Side-chain changes in a minibinder against a DinB family protein

The starting design was a 78-residue minibinder that sat against a DinB family protein mainly through its third and fourth helices and the loop between them. All structures and binding outcomes here were computed, with no experimental measurements behind them.

Target sequence: MDKPQKKAILEAFLGLYDFHTKLFHNVLVNVSDKDANNRLNTKANHMAWIAGSLLQQRYFLGETVGINLQQTSPQFFENFKGIQDNVTYPPLAEYIKDWDAISQVLKDAFANLSEEALNGPDPMKMPGGDYTFLDSIIFCVDRESYCIGQLGLLRRQLGYDAMKYD

Starting binder: MLSELGRRLKRRLIEVAREEGDDEAERLVRKYIGDDDSDEELVSFLQWLLLRIAYESPVNEIVEDEVDEFVEEVKRRR

This is the structural model for those sequences.
């Protein structure tokens, strides 16, 4: 049993969630779909995969709170697929459309979660602990932060201006 | 208990991780997936592994067809 109230903790992470909602847009500004699919001759995941994985993650969380929205092109990340060479991922405009469709709806659903729901079992069943639903949300918000950082780095490596933060 | 397909996938994950020099992926599979786990627990682990490793995941890339086959089989039992 956690001692702090989980709703108060979640509220702080929803602030980060809102910041990430904006940064997802900002980090993709002016990036061409061709560049987004470019691995830069490395084994690293490219921008289209990383951004798409963040989109899929928000839609997964949506399912856990009963949101009945689906991505436009779910097949690219279905069944936990890693990056696929010779696959052109969906255009960034499609990602942004799907991101905008779920981001506020999901935030509102999170804001309405009860203390009891947040103490419930982790829907991801993350290994190594008896995690709660709150823990899974924190994992996902944390992942957004460092993935957006990776997108920002890739954006610079591709020759684009630094992402804006406002 | 892992099914035969689940045990085969576990072995394949370890084999590919070793071949690609992905020491962290090998460590995570060995640490968190035992043969006494369920196929459903392996599915959850696969999701977690993909999300945890955002920068690069040679294992997830190479075994994608095997993972897809396994996950579809577990869904079909449902």
């Amino acid at each position: 049993m956690d001692k702090p109230q989980k709703k108060a903790i979640l509220e702080a992470f929803l602030g980060l969630y809102d910041f990430h909602t904006k940064l997802f847009h900002n980090v993709l500004v002016n990036v061409s779909d061709k560049d987004a699919n470019n691995r830069l001759n490395t084994k690293a995941n490219h921008m289209a995969w990383i951004a798409g994985s963040l989109l899929q993650q928000r839609y997964f969380l949506g399912e856990t709170v009963g949101i009945n929205l689906q991505q436009t092109s779910p097949q690219f990340f279905e069944n936990f697929k890693g990056i696929q060479d010779n696959v052109t991922y969906p255009p960034l405009a499609e990602y942004i459309k799907d991101w905008d469709a779920i981001s506020q709806v999901l935030k509102d659903a999170f804001a309405n979660l009860s203390e009891e729901a947040l103490n419930g079992p982790d829907p991801m069943k993350m290994p190594g602990g008896d995690y709660t639903f709150l823990d899974s949300i924190i994992f996902c918000v944390d992942r957004e932060s460092y993935c957006i950082g990776q997108l920002g780095l890739l954006r610079r490596q591709l020759g684009y201006d630094a992402m804006k933060y406002d | 208990m892992l099914s035969e397909l689940g045990r085969r996938l576990k072995r394949r994950l370890i084999e590919v991780a070793r071949e690609e020099g992905d020491d962290e992926a090998e460590r995570l599979v060995r640490k968190y997936i035992g043969d006494d786990d369920s196929d459903e627990e392996l599915v959850s682990f696969l999701q977690w592994l993909l999300l945890r490793i955002a920068y690069e995941s040679p294992v997830n890339e190479i075994v994608e067809d095997e993972v897809d086959e396994f996950v579809e089989e577990v869904k079909r039992r449902r």

Binder helix 3 lay across the target's Trp49, Phe60, Phe80, Met126, Pro127 and Phe139, a largely nonpolar surface. The following loop reached target Asn45 and Gln150, while helix 4 made mostly polar contacts along the target loop from Asn79 to Gln84. This design was the first baseline.

1. L46W enlarged a helix 3 leucine that only grazed target Phe80. The candidate was likely a far poorer binder than the baseline. It could not be placed reliably on the target, so a lack of room for the indole ring was only a guess.

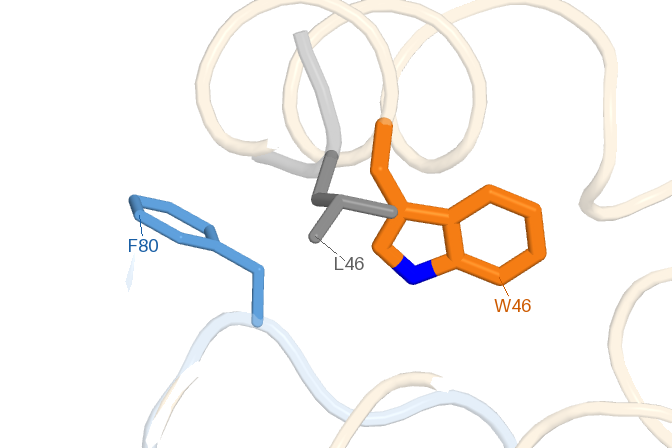
The binder's L46W change beside target Phe80, with the old side chain gray, the new one orange and target residues blue. Each close-up shows one of several predicted models, with close polar atoms joined by dashes; a bond that most other predictions lack is treated as absent in the text.

2. D68L replaced a helix 4 aspartate that hydrogen-bonded to target Asn79 and formed a salt bridge with Lys81. Binding was predicted to be much weaker. No dependable pose emerged, but leucine could supply neither polar interaction, a plausible cause.

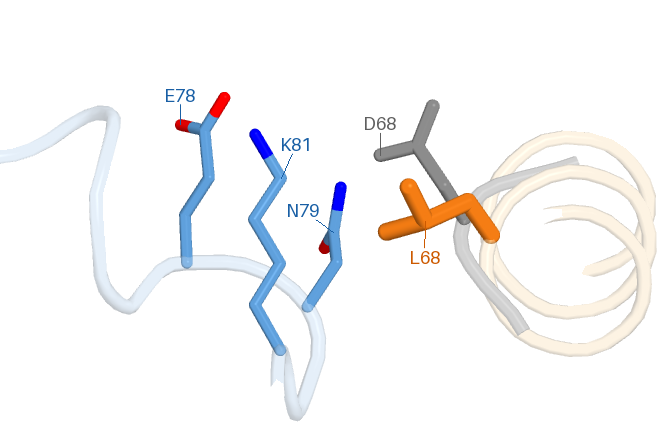
D68L near target Glu78, Asn79 and Lys81.

3. L46Y put tyrosine in place of the leucine at the edge of target Phe80. In the prediction, this candidate fell far short of the baseline. Its placement was also uncertain, though two such results suggested that binder position 46 tolerated large aromatic rings poorly.

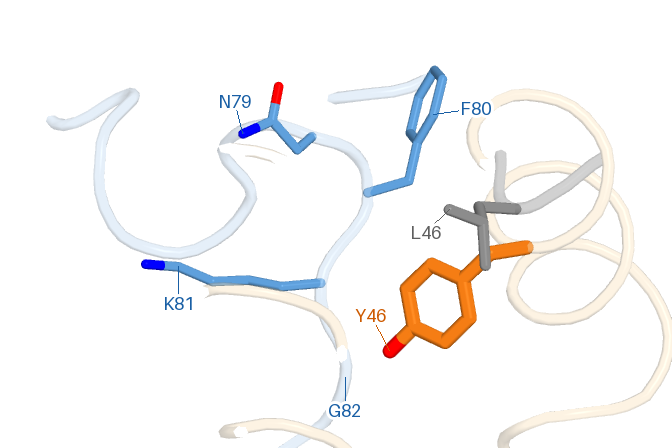
L46Y beside target Asn79, Phe80, Lys81 and Gly82.

4. E72T changed a helix 4 glutamate that hydrogen-bonded to target Asn79 and lay near the like charge of Glu78. Modelled in complex, the candidate seemed no different as a binder and was not kept. Thr72 preserved the hydrogen bond without the repulsion. Elsewhere, contacts with target Tyr146 and Cys147 appeared and binder Asp68 lost its salt bridge, so gains and losses may have cancelled.

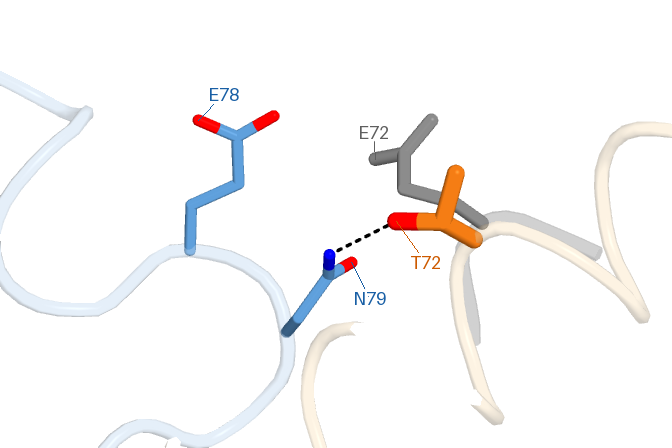
E72T next to target Glu78 and Asn79.

5. S44G+E61D altered a helix 3 serine resting on target Lys125 and a helix 4 glutamate that paired with target Arg39 and touched Ile83. The result was likely a poorer binder than the baseline. Both new residues made only faint contact, and binder Ala54 lost its backbone hydrogen bond to target Asn45, despite gains along helix 3. Aspartate was perhaps too short for the salt bridge, and glycine may have loosened the helix.

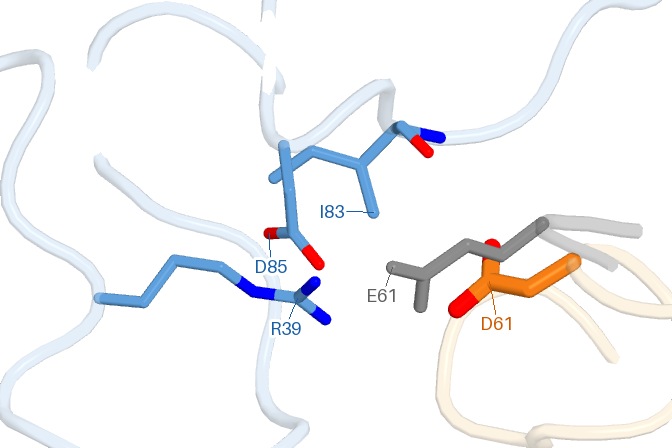
E61D among target Arg39, Ile83 and Asp85.

6. Q47I+L50Q changed two helix 3 residues: the glutamine had lain against target Phe60 and Phe80, the leucine against target Trp49, Phe80 and Lys81. Together they were expected to weaken binding. Gln50 hydrogen-bonded to the target backbone at Phe80 and Lys81, but both new side chains packed only on Phe80, which binder Val43 and Val71 no longer met. The added hydrogen bonds apparently did not repay the lost packing.

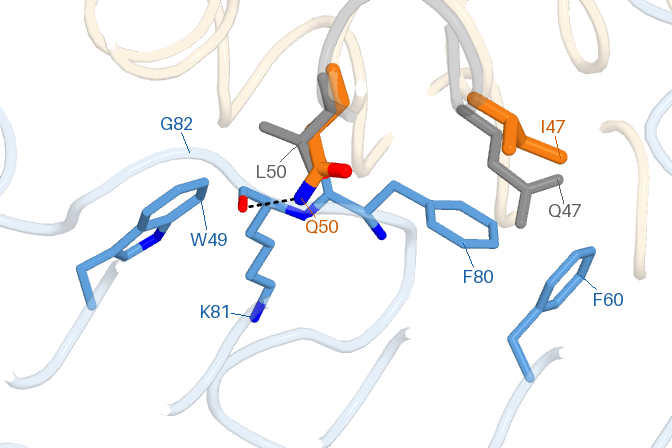
Q47I+L50Q with target Trp49, Phe60, Phe80 and Lys81.

7. L50I+L51P replaced that same leucine and its neighbor, which touched target Phe139 and Arg143 and made a backbone hydrogen bond to the latter. Predicted binding lagged behind the baseline. There was no trustworthy pose to inspect, although proline, lacking an amide hydrogen, could have disrupted helix 3.

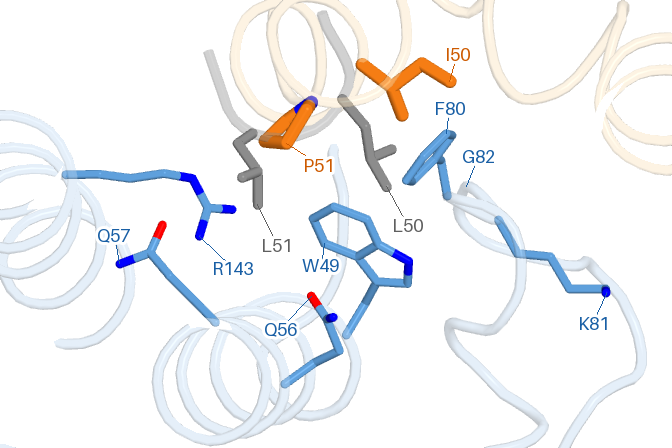
L50I+L51P with target Trp49, Phe80, Lys81 and Arg143.

8. Y55N+E64T changed a loop tyrosine, which touched target Ala44 and Gln150 and shared a backbone hydrogen bond with Asn45, and a helix 4 glutamate resting on target Gln84. The modelled candidate appeared to be a far stronger binder and became the baseline. Asn55 hydrogen-bonded to target Gln150, while Thr64 met target Lys81 and bonded to the Gly82 backbone. Binder Ala54 and Glu56 also reached target Trp49 and Tyr146, respectively. Shorter polar side chains probably allowed a closer fit, but neither change could be credited alone.

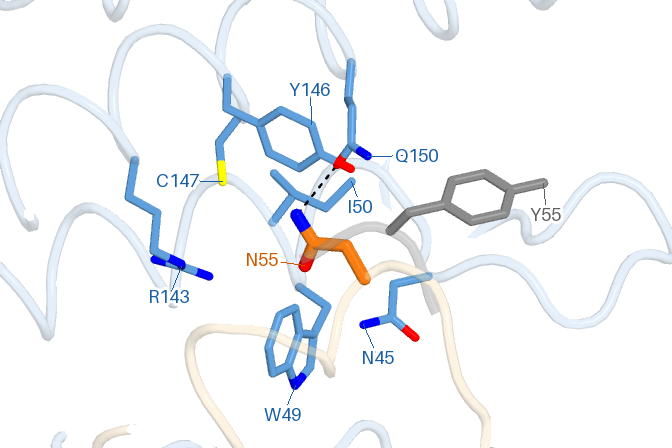
Y55N among target Asn45, Trp49, Tyr146 and Gln150.

9. S44F+W48L altered the serine beside target Lys125 and a helix 3 tryptophan spanning target Met126, Pro127 and Phe139. This was likely a much poorer binder than the new baseline. Its position on the target was unresolved. Phenylalanine may have crowded the site, or leucine may have covered too little of it.

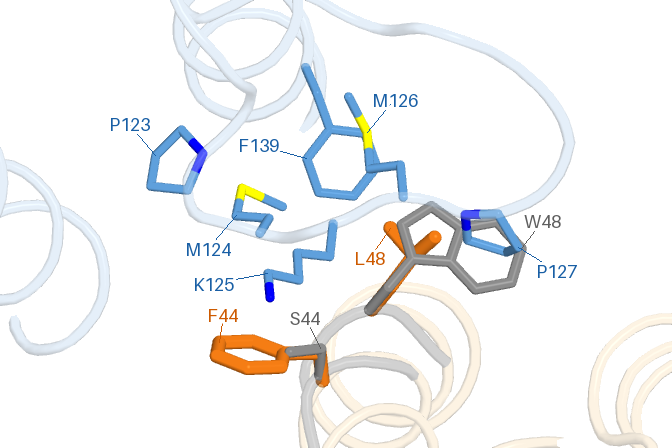
S44F+W48L near target Lys125, Met126, Pro127 and Phe139.

10. L46I swapped a leucine, which in this baseline packed against target Phe80, for its isomer. The change was predicted to weaken binding. Ile46 made no lasting target contact, and binder Asp68 lost its salt bridge. Since aromatic replacements had also fared poorly, the position seemed to favor leucine's particular shape.

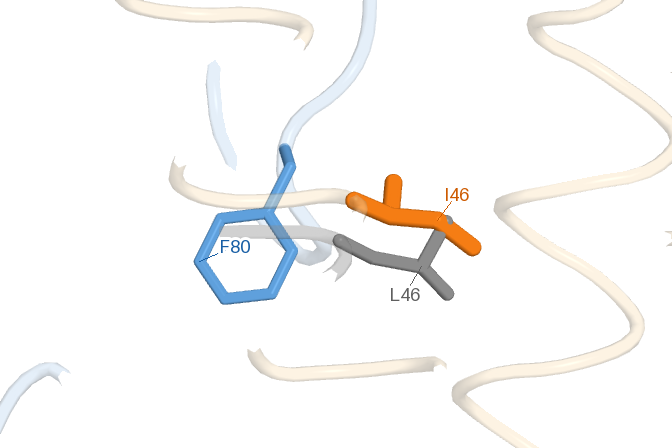
L46I beside target Phe80.

11. T64D replaced the threonine that touched target Lys81 and hydrogen-bonded to the Gly82 backbone. Computed binding underperformed the baseline. Asp64 still touched Lys81 but lacked the hydrogen bond, and binder Asp68 stopped packing on that lysine. The hydroxyl was probably more useful here than a negative charge.

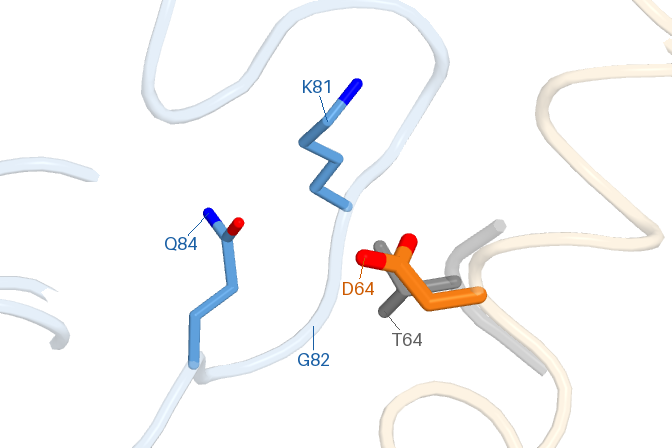
T64D with target Lys81, Gly82 and Gln84.

12. W48Y+L50Q changed the tryptophan over target Met126, Pro127 and Phe139 and the leucine that now lay on target Phe80 alone. In the model, the candidate looked like a weaker binder. Tyr48 held only Pro127, while Gln50 touched target Trp49 and Phe80 and bonded to the Lys81 backbone. Binder Glu56 and Thr64 each lost a hydrogen bond. Reduced nonpolar coverage was a plausible cause, to which either change could have contributed.

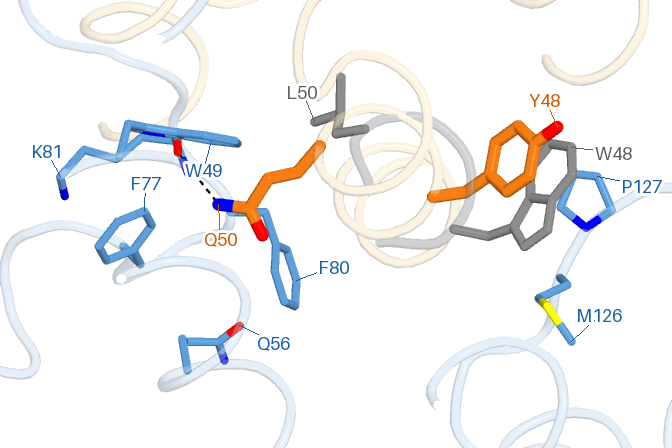
W48Y+L50Q with target Trp49, Phe80, Lys81, Met126 and Pro127.

13. N55T+E61L replaced the loop asparagine bonded to target Gln150 and the glutamate paired with target Arg39. The candidate likely bound far less well than the baseline. Thr55 merely brushed the target helix carrying Gln150, Leu61 found no stable partner, and binder Trp48, Glu56 and Thr64 lost contacts too. Removing both polar anchors may have loosened the wider interface.

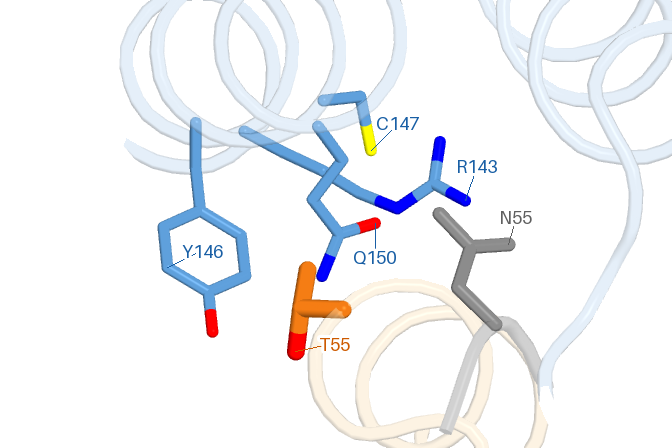
N55T, with the old binder overlaid on the new pose, near target Arg143, Tyr146, Cys147 and Gln150.

14. V43D put a charge in place of a helix 3 valine lying against target Phe80. Binding was expected to be much weaker. Asp43 held no consistent contact, and although binder Leu51 gained Phe80, binder Gln47 and Trp48 lost target Phe60 and Phe139, respectively. A carboxylate is costly to strip of water beside a nonpolar ring, which may have shifted the helix.

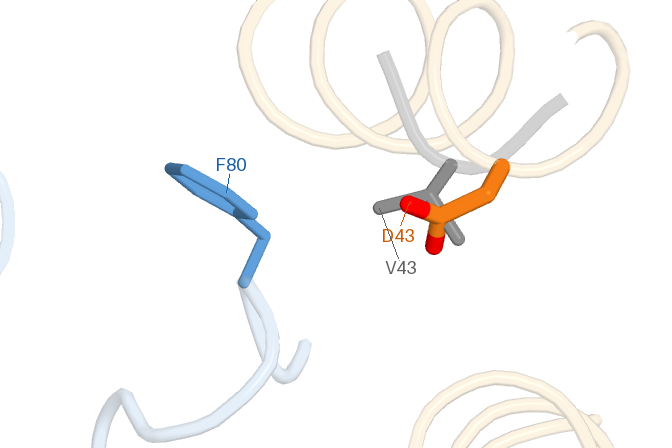
V43D beside target Phe80.

15. L50Y exchanged the helix 3 leucine at position 50, resting on target Phe80, for tyrosine. Its predicted binding outperformed the baseline, and the change was kept. Tyr50 reached target Trp49, Phe80 and Lys81, binder Leu51 gained target Met124, and binder Asn55 bonded to target Arg143. The broad ring probably filled this aromatic site better, outweighing the loss of binder Ser44's contact and Asp68's salt bridge.

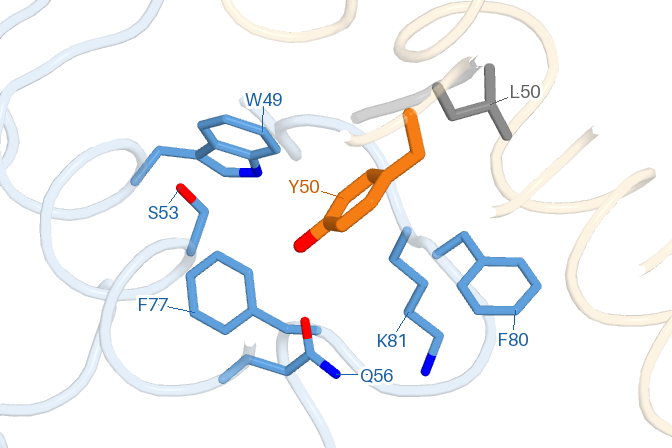
L50Y among target Trp49, Phe77, Phe80 and Lys81.

The best design overall carried L50Y+Y55N+E64T. It was predicted to bind far better than the start, with a confidently modelled interface.

Final binder: MLSELGRRLKRRLIEVAREEGDDEAERLVRKYIGDDDSDEELVSFLQWLYLRIANESPVNEIVTDEVDEFVEEVKRRR

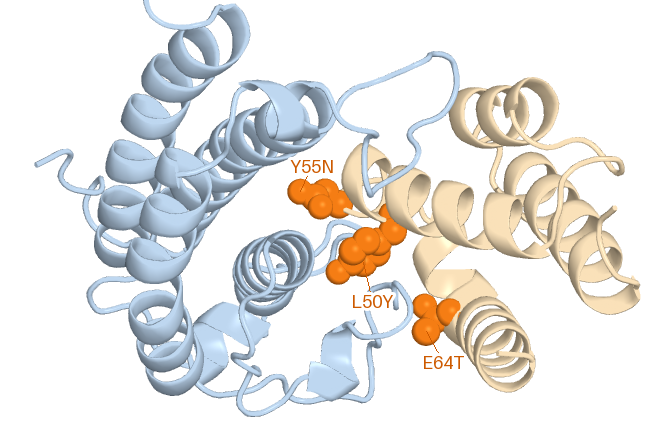
The final complex, with the target pale blue, the binder pale orange and the side chains that differ from the start as orange spheres.

The predictions favored a largely nonpolar face on binder helix 3: valine at 43 and leucine at 46 against target Phe80, and tyrosine at 50 reaching target Trp49 as well. Binder Trp48 and Leu51 covered the patch around target Phe139, although they were changed only in paired candidates. Around this core, the favored binder residues were polar: Asn55 for target Arg143 and Gln150, Glu61 for target Arg39, Thr64 for the target Gly82 backbone, and Asp68 for target Asn79, its salt bridge seeming dispensable. The predictions argued against a negative charge at binder position 43, aromatic rings or isoleucine at 46, aspartate at 64 and leucine at 68. On the weaker evidence of paired changes, they also discouraged glycine or proline in helix 3, smaller side chains at 48, glutamine at 50, and a shorter or nonpolar residue at 61.